Stepwise edits to a minibinder against ZapA

The target is cell division protein ZapA from Porphyromonas.

Target sequence: MSDITAKSEPTQEINLRVGSVRMTLTIPRDENSEQALRRGAERVNETIERYRVAFPRVSQAELLSYVALDLASRLQKMEMEADELNLEARLKTLNNNLEQVF

Starting binder sequence: SKLAIELVKAISEAEDYEEAVEKLKEFEEDVKKSGEYDEEVKREIEEAYEVLEKASKSGIELHQAIDALMMMLN

Every structure here, like every gain, loss or tie in binding, is computed rather than measured.

Step 1 introduces Ala65→Ile into helix 4 of the binder, which sharply decreases its predicted affinity. Ala65 rests against target Phe55, whereas the isoleucine variant cannot be placed on the target with confidence. A branched side chain probably needs more room than this spot offers. The starting sequence remains the working design.

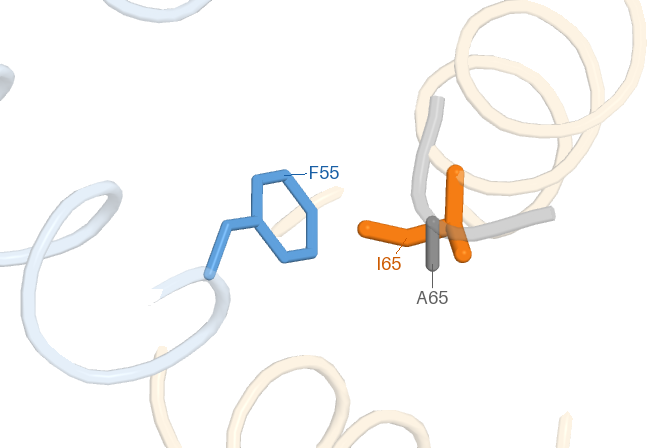
Ala65→Ile beside target Phe55, with the variant laid onto the earlier design's pose, the old side chain in gray, the new one in orange and the target in blue. Only one of the repeated predictions is pictured each time, with dashes for its possible hydrogen bonds; the discussion ignores those that don't recur across predictions.

In step 2, given Ala68→Leu in helix 4, the variant is expected to surpass the working design in binding. Alanine touches target Phe55 and Tyr66, with a backbone hydrogen bond to the latter. Leucine loses that bond but touches both rings and also reaches target Tyr51 and Val58. Nearby, binder Met71 gains contact with target Tyr66, while binder Ile60 and Ala65 lose their packing with target Phe55, and binder Gln64 with target Tyr51. Filling a hydrophobic hollow seems to outweigh these losses, and Leu68 is carried forward.

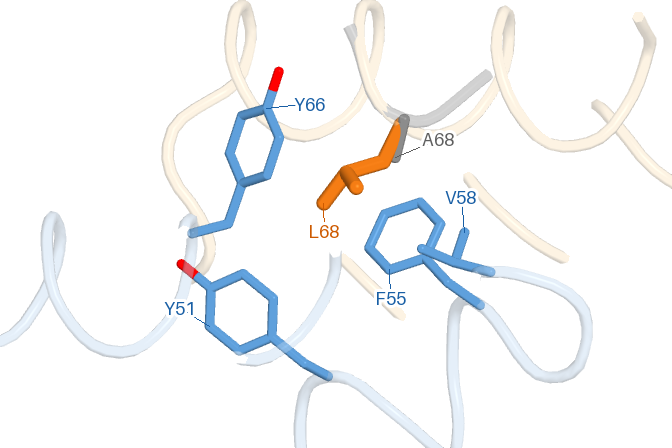
Ala68→Leu among target Tyr51, Phe55, Val58 and Tyr66.

In step 3, Glu47→Gln in helix 3 renders the binder less potent in predicted binding. Glutamate forms a salt bridge with target Arg57, while glutamine, similar in size but neutral, makes only a hydrogen bond. This suggests that the charge itself matters, and Glu47 stays.

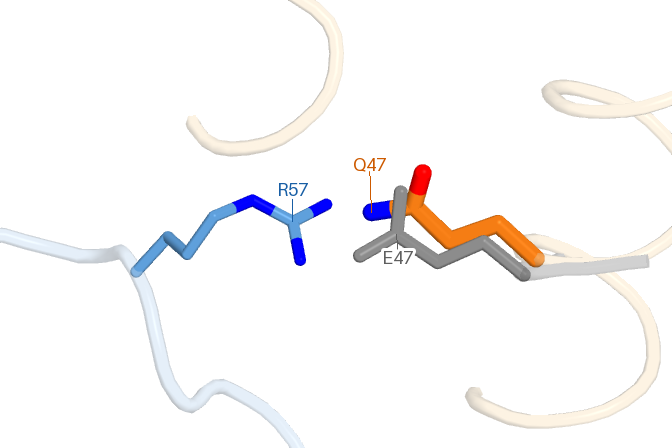
Glu47→Gln beside target Arg57.

Step 4 evaluates Val51→Ala in helix 3, and the computed effect on binding is favorable. Both side chains lie against target Phe55, but with alanine here, binder Ala55 regains a contact with that ring seen in the starting design. The smaller residue may let the helix settle more snugly. Ala51 joins the working design.

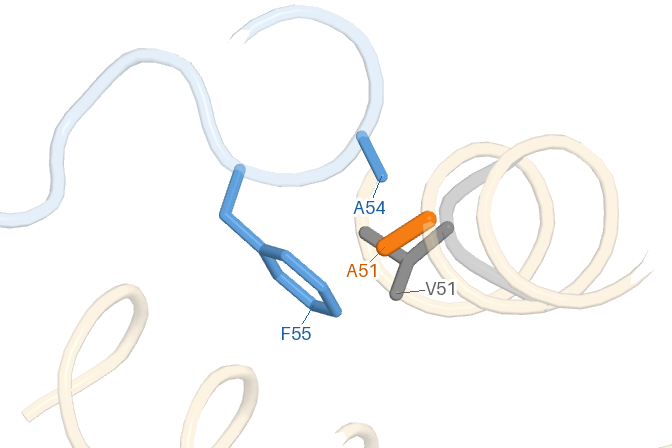
Val51→Ala beside target Ala54 and Phe55.

In step 5, Met72→Arg in helix 4 is predicted to reduce affinity greatly compared with the working design. Methionine lies along the target loop of Phe55, Pro56, Arg57 and Val58, and makes a backbone hydrogen bond to Arg57. The variant has no reliable bound arrangement. A positive charge is plausibly unwelcome on a largely nonpolar patch beside another arginine, and the edit is dropped.

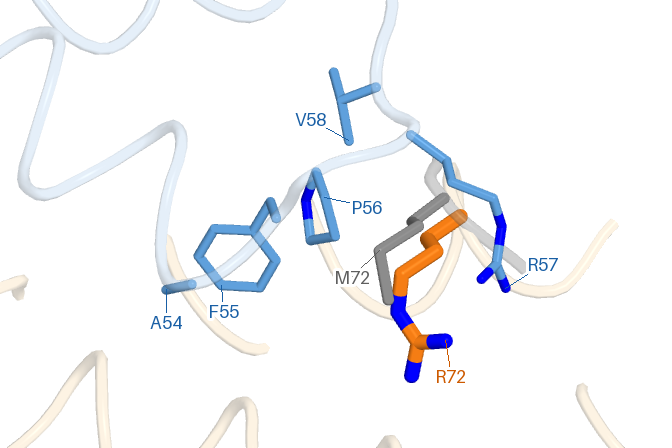
Met72→Arg with target residues Ala54 through Val58.

Step 6 combines Ser58→Phe in helix 3 with Leu68→Tyr and Met72→Ser in helix 4, and the modelled variant appears to be a much weaker binder. In the working design, Ser58 touches target Arg50, Leu68 fills the hydrophobic hollow and Met72 covers the target loop. The variant's position is too uncertain to assign new contacts. Crowding by either new ring or the loss of methionine's packing could be responsible, but no single edit can be blamed. None is kept.

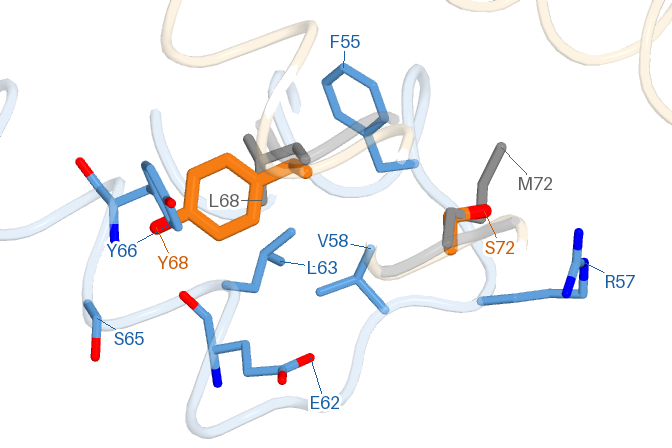
Leu68→Tyr and Met72→Ser laid onto the earlier design's pose, near target residues including Phe55, Arg57, Val58 and Tyr66.

Step 7 introduces Leu68→Phe alone, which greatly decreases predicted affinity. Leucine's fit among target Tyr51, Phe55, Val58 and Tyr66 gives way to a complex that cannot be modelled with confidence. Since leucine outranks both alanine and phenylalanine, the hollow seems to reward filling only up to a certain size and shape. Leu68 is retained.

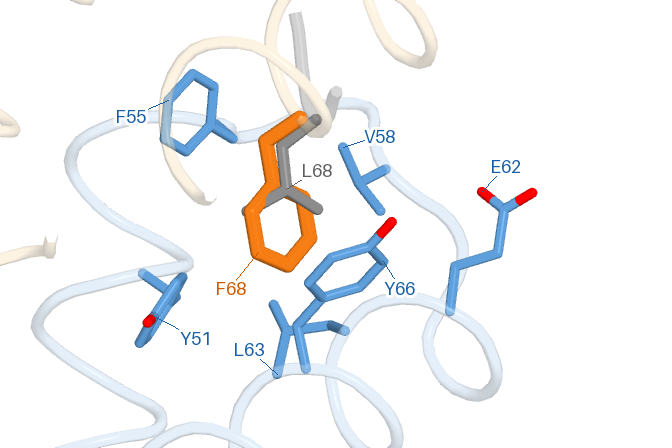
Leu68→Phe among target residues including Tyr51, Phe55, Val58 and Tyr66.

In step 8, given Glu47→Lys, the variant is expected to fall short of the working design in binding. The salt bridge is replaced by a positive charge close to target Arg57, and binder Met72 loses its backbone hydrogen bond to the same arginine. As with glutamine, the lost attraction is a likely cause, here perhaps joined by repulsion. The glutamate stays.

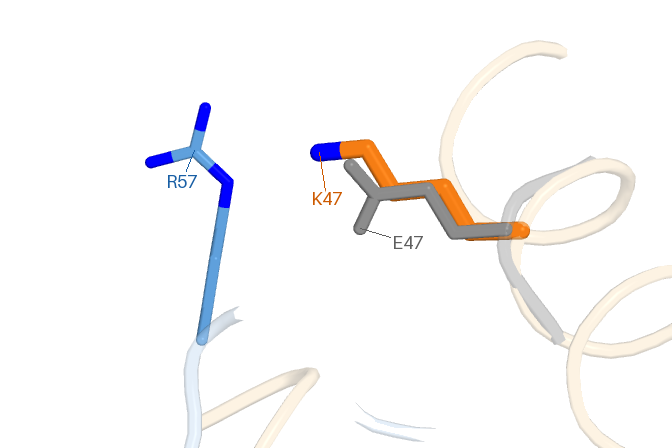
Glu47→Lys beside target Arg57.

In step 9, Ala51→Glu renders the binder far less potent in predicted binding. Alanine sits against target Phe55, and with glutamate no dependable placement emerges. A site where even valine does less well than alanine is probably ill suited to a longer side chain whose charge needs water around it. Ala51 remains.

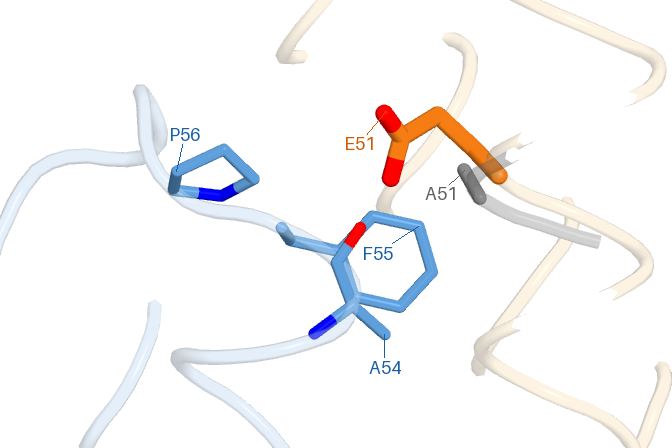
Ala51→Glu near target Ala54, Phe55 and Pro56.

Step 10 evaluates Lys54→Arg in helix 3, and the predicted effect on binding is unfavorable. Lysine leans on target Val53 and Ala54. Arginine keeps that packing and adds hydrogen bonds to their backbone, so the contacts do not explain the decline. Extra hydrogen bonds in a model need not mean a better design, and Lys54 is kept.

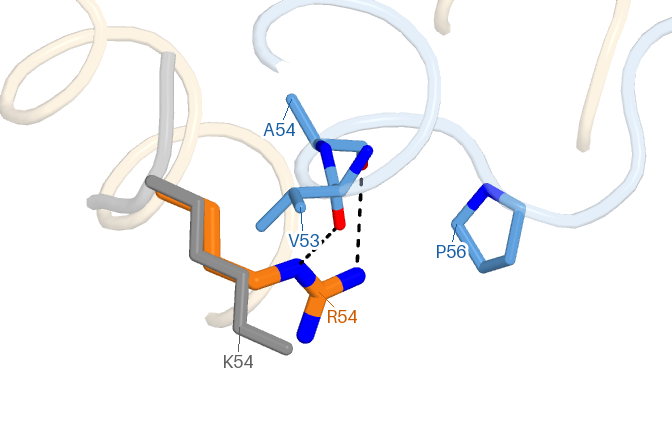
Lys54→Arg near target Val53, Ala54 and Pro56.

In step 11, Ala65→Leu is predicted to reduce affinity steeply relative to the working design. Alanine is in contact with target Phe55 at this stage, while the leucine variant finds no convincing seat on the target. Leucine and isoleucine branch differently yet fare alike, which points to size as the problem. Ala65 stays.

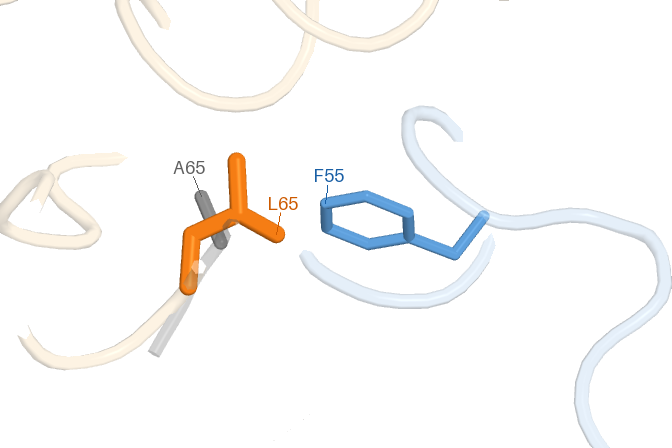
Ala65→Leu laid onto the earlier design's pose, beside target Phe55.

Step 12 combines Glu61→Pro, in the loop before helix 4, with Gln64→Leu and Met71→Leu within that helix, and the modelled variant appears to be a stronger binder. Glu61 has no lasting contact with the target, whereas proline rests against target Asp70. Leu64 gives up glutamine's hydrogen bond to target Tyr51, keeps its packing with target Tyr66 and also reaches Asp70. Leu71 touches target Glu62 and Tyr66 just as methionine does. Broader packing and a stiffer loop may both help, though the edits' contributions cannot be separated. All three enter the working design.

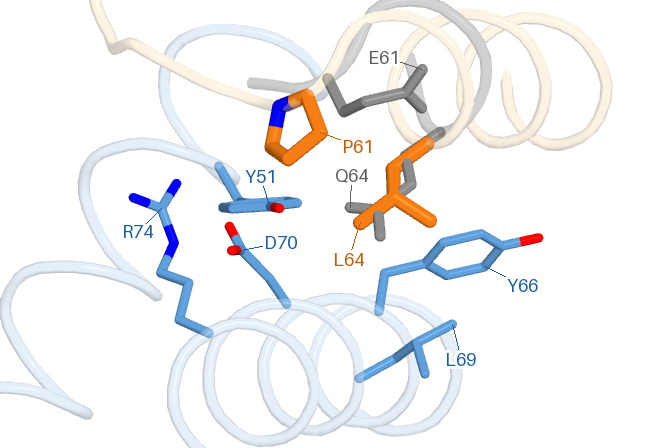
Gln64→Leu and Glu61→Pro with target Tyr51, Tyr66, Leu69, Asp70 and Arg74.

Step 13 introduces Leu69→Phe into helix 4 of the binder, which sharply decreases predicted affinity. Either side chain only grazes target Phe55, but in the variant binder Ala51 loses its contact with that ring. The bulkier residue may disturb how the binder's helices sit together, although the contacts account only partly for so large a drop. The leucine is retained.

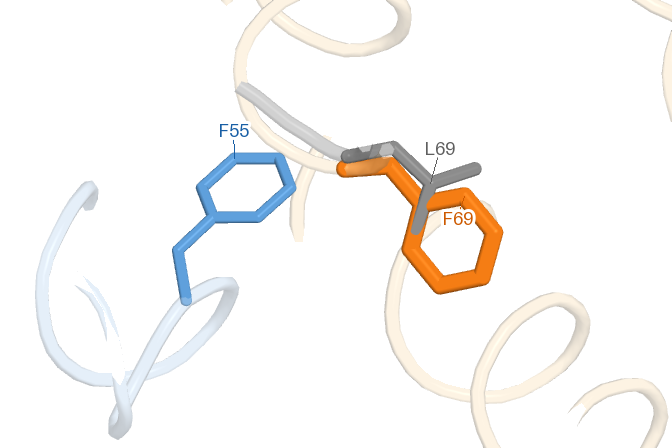
Leu69→Phe near target Phe55.

In step 14, given Met72→Ile, the variant is expected to bind less well than the working design. Methionine spans the target loop from Phe55 to Val58, while isoleucine merely brushes those two residues and lacks the backbone hydrogen bond to target Arg57. Binder Leu71 also loses contact with target Tyr66. Being hydrophobic is apparently not enough here without methionine's reach and flexibility, and Met72 stays.

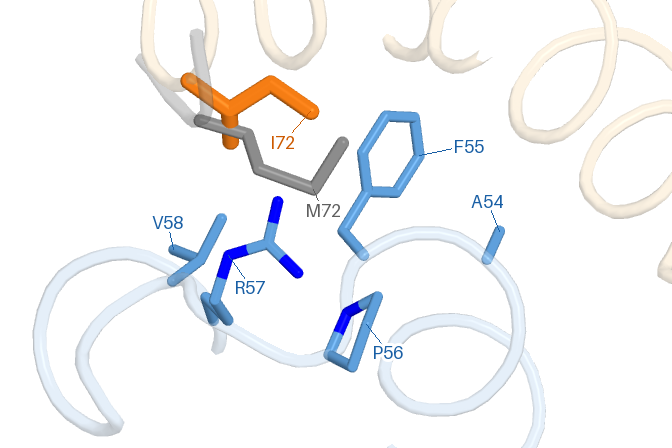
Met72→Ile with target residues Ala54 through Val58.

In step 15, Asp67→Trp in helix 4 renders the binder less potent in predicted binding. Aspartate both touches target Tyr66 and hydrogen bonds to it, whereas tryptophan only touches it. The large ring does not seem to repay the lost polar contact, and the edit is set aside.

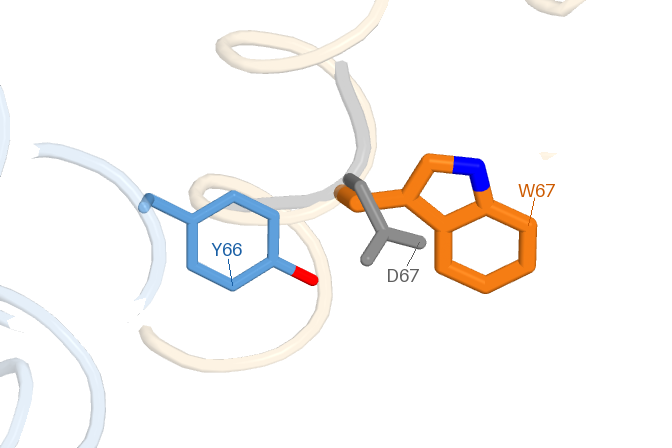
Asp67→Trp beside target Tyr66.

Step 16 evaluates Glu47→Leu, and the computed effect on binding is unfavorable. The salt bridge to target Arg57 dwindles to a glancing contact, and binder Met72 no longer meets target Pro56. Neutral polar, positive and hydrophobic replacements all rank below glutamate, which supports a preference for negative charge. Glu47 remains.

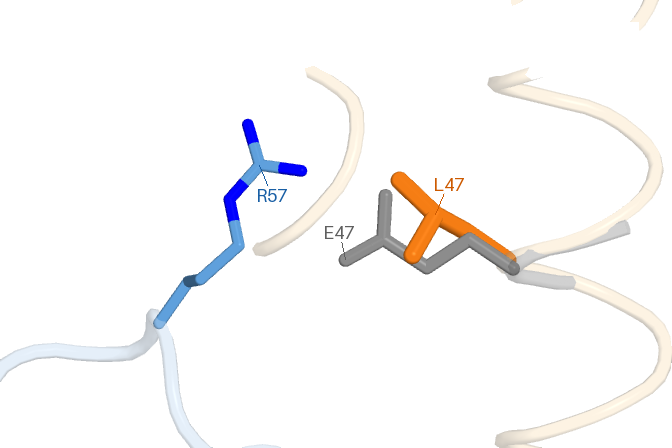
Glu47→Leu beside target Arg57.

In step 17, Leu71→Lys is predicted to roughly preserve the working design's affinity. Leucine touches target Glu62 and Tyr66, while lysine keeps only the tyrosine contact and forms no salt bridge with the glutamate. Its long hydrocarbon stem may stand in for leucine against the ring. With no clear gain, Leu71 is kept.

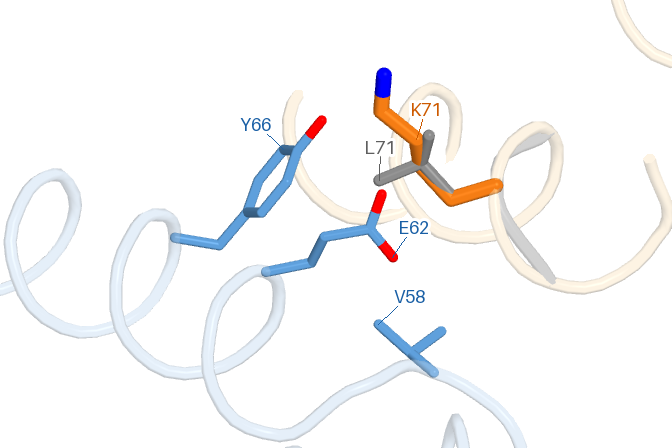
Leu71→Lys near target Val58, Glu62 and Tyr66.

The best design overall carries Val51→Ala, Glu61→Pro, Gln64→Leu, Ala68→Leu and Met71→Leu. It is predicted to bind far better than the starting design, and its interface is modelled with confidence.

Final binder sequence: SKLAIELVKAISEAEDYEEAVEKLKEFEEDVKKSGEYDEEVKREIEEAYEALEKASKSGIPLHLAIDLLMLMLN

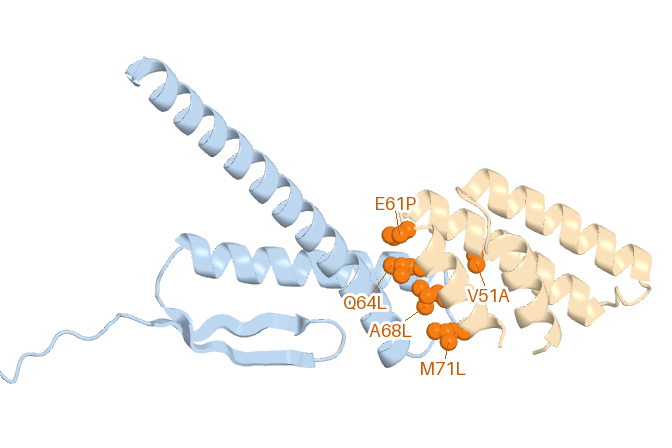
The whole final complex, with the target in pale blue, the binder in pale orange and the side chains that differ from the start as orange spheres.

The predictions favor a binder that fits closely around target Phe55 and Tyr66. Binder position 68 does best with a medium aliphatic side chain, leucine, and position 72 with a long, flexible, nonpolar one, methionine, lying along the target loop. Binder positions 51 and 65 favor alanine, which together with binder Ala55 appears to leave room for the ring of target Phe55.

Around this core, the predictions favor a negative charge at binder position 47 facing target Arg57, a hydrogen-bonding aspartate at 67 facing target Tyr66, and lysine over arginine at 54. Binder Pro61, Leu64 and Leu71 are favored as a set that extends packing to target Asp70, though position 71 also accepts lysine. The largest predicted losses from single edits mark what to avoid in the binder: added bulk at 65, phenylalanine at 68 or 69, and a charged residue facing target Phe55, whether glutamate at 51 or arginine at 72.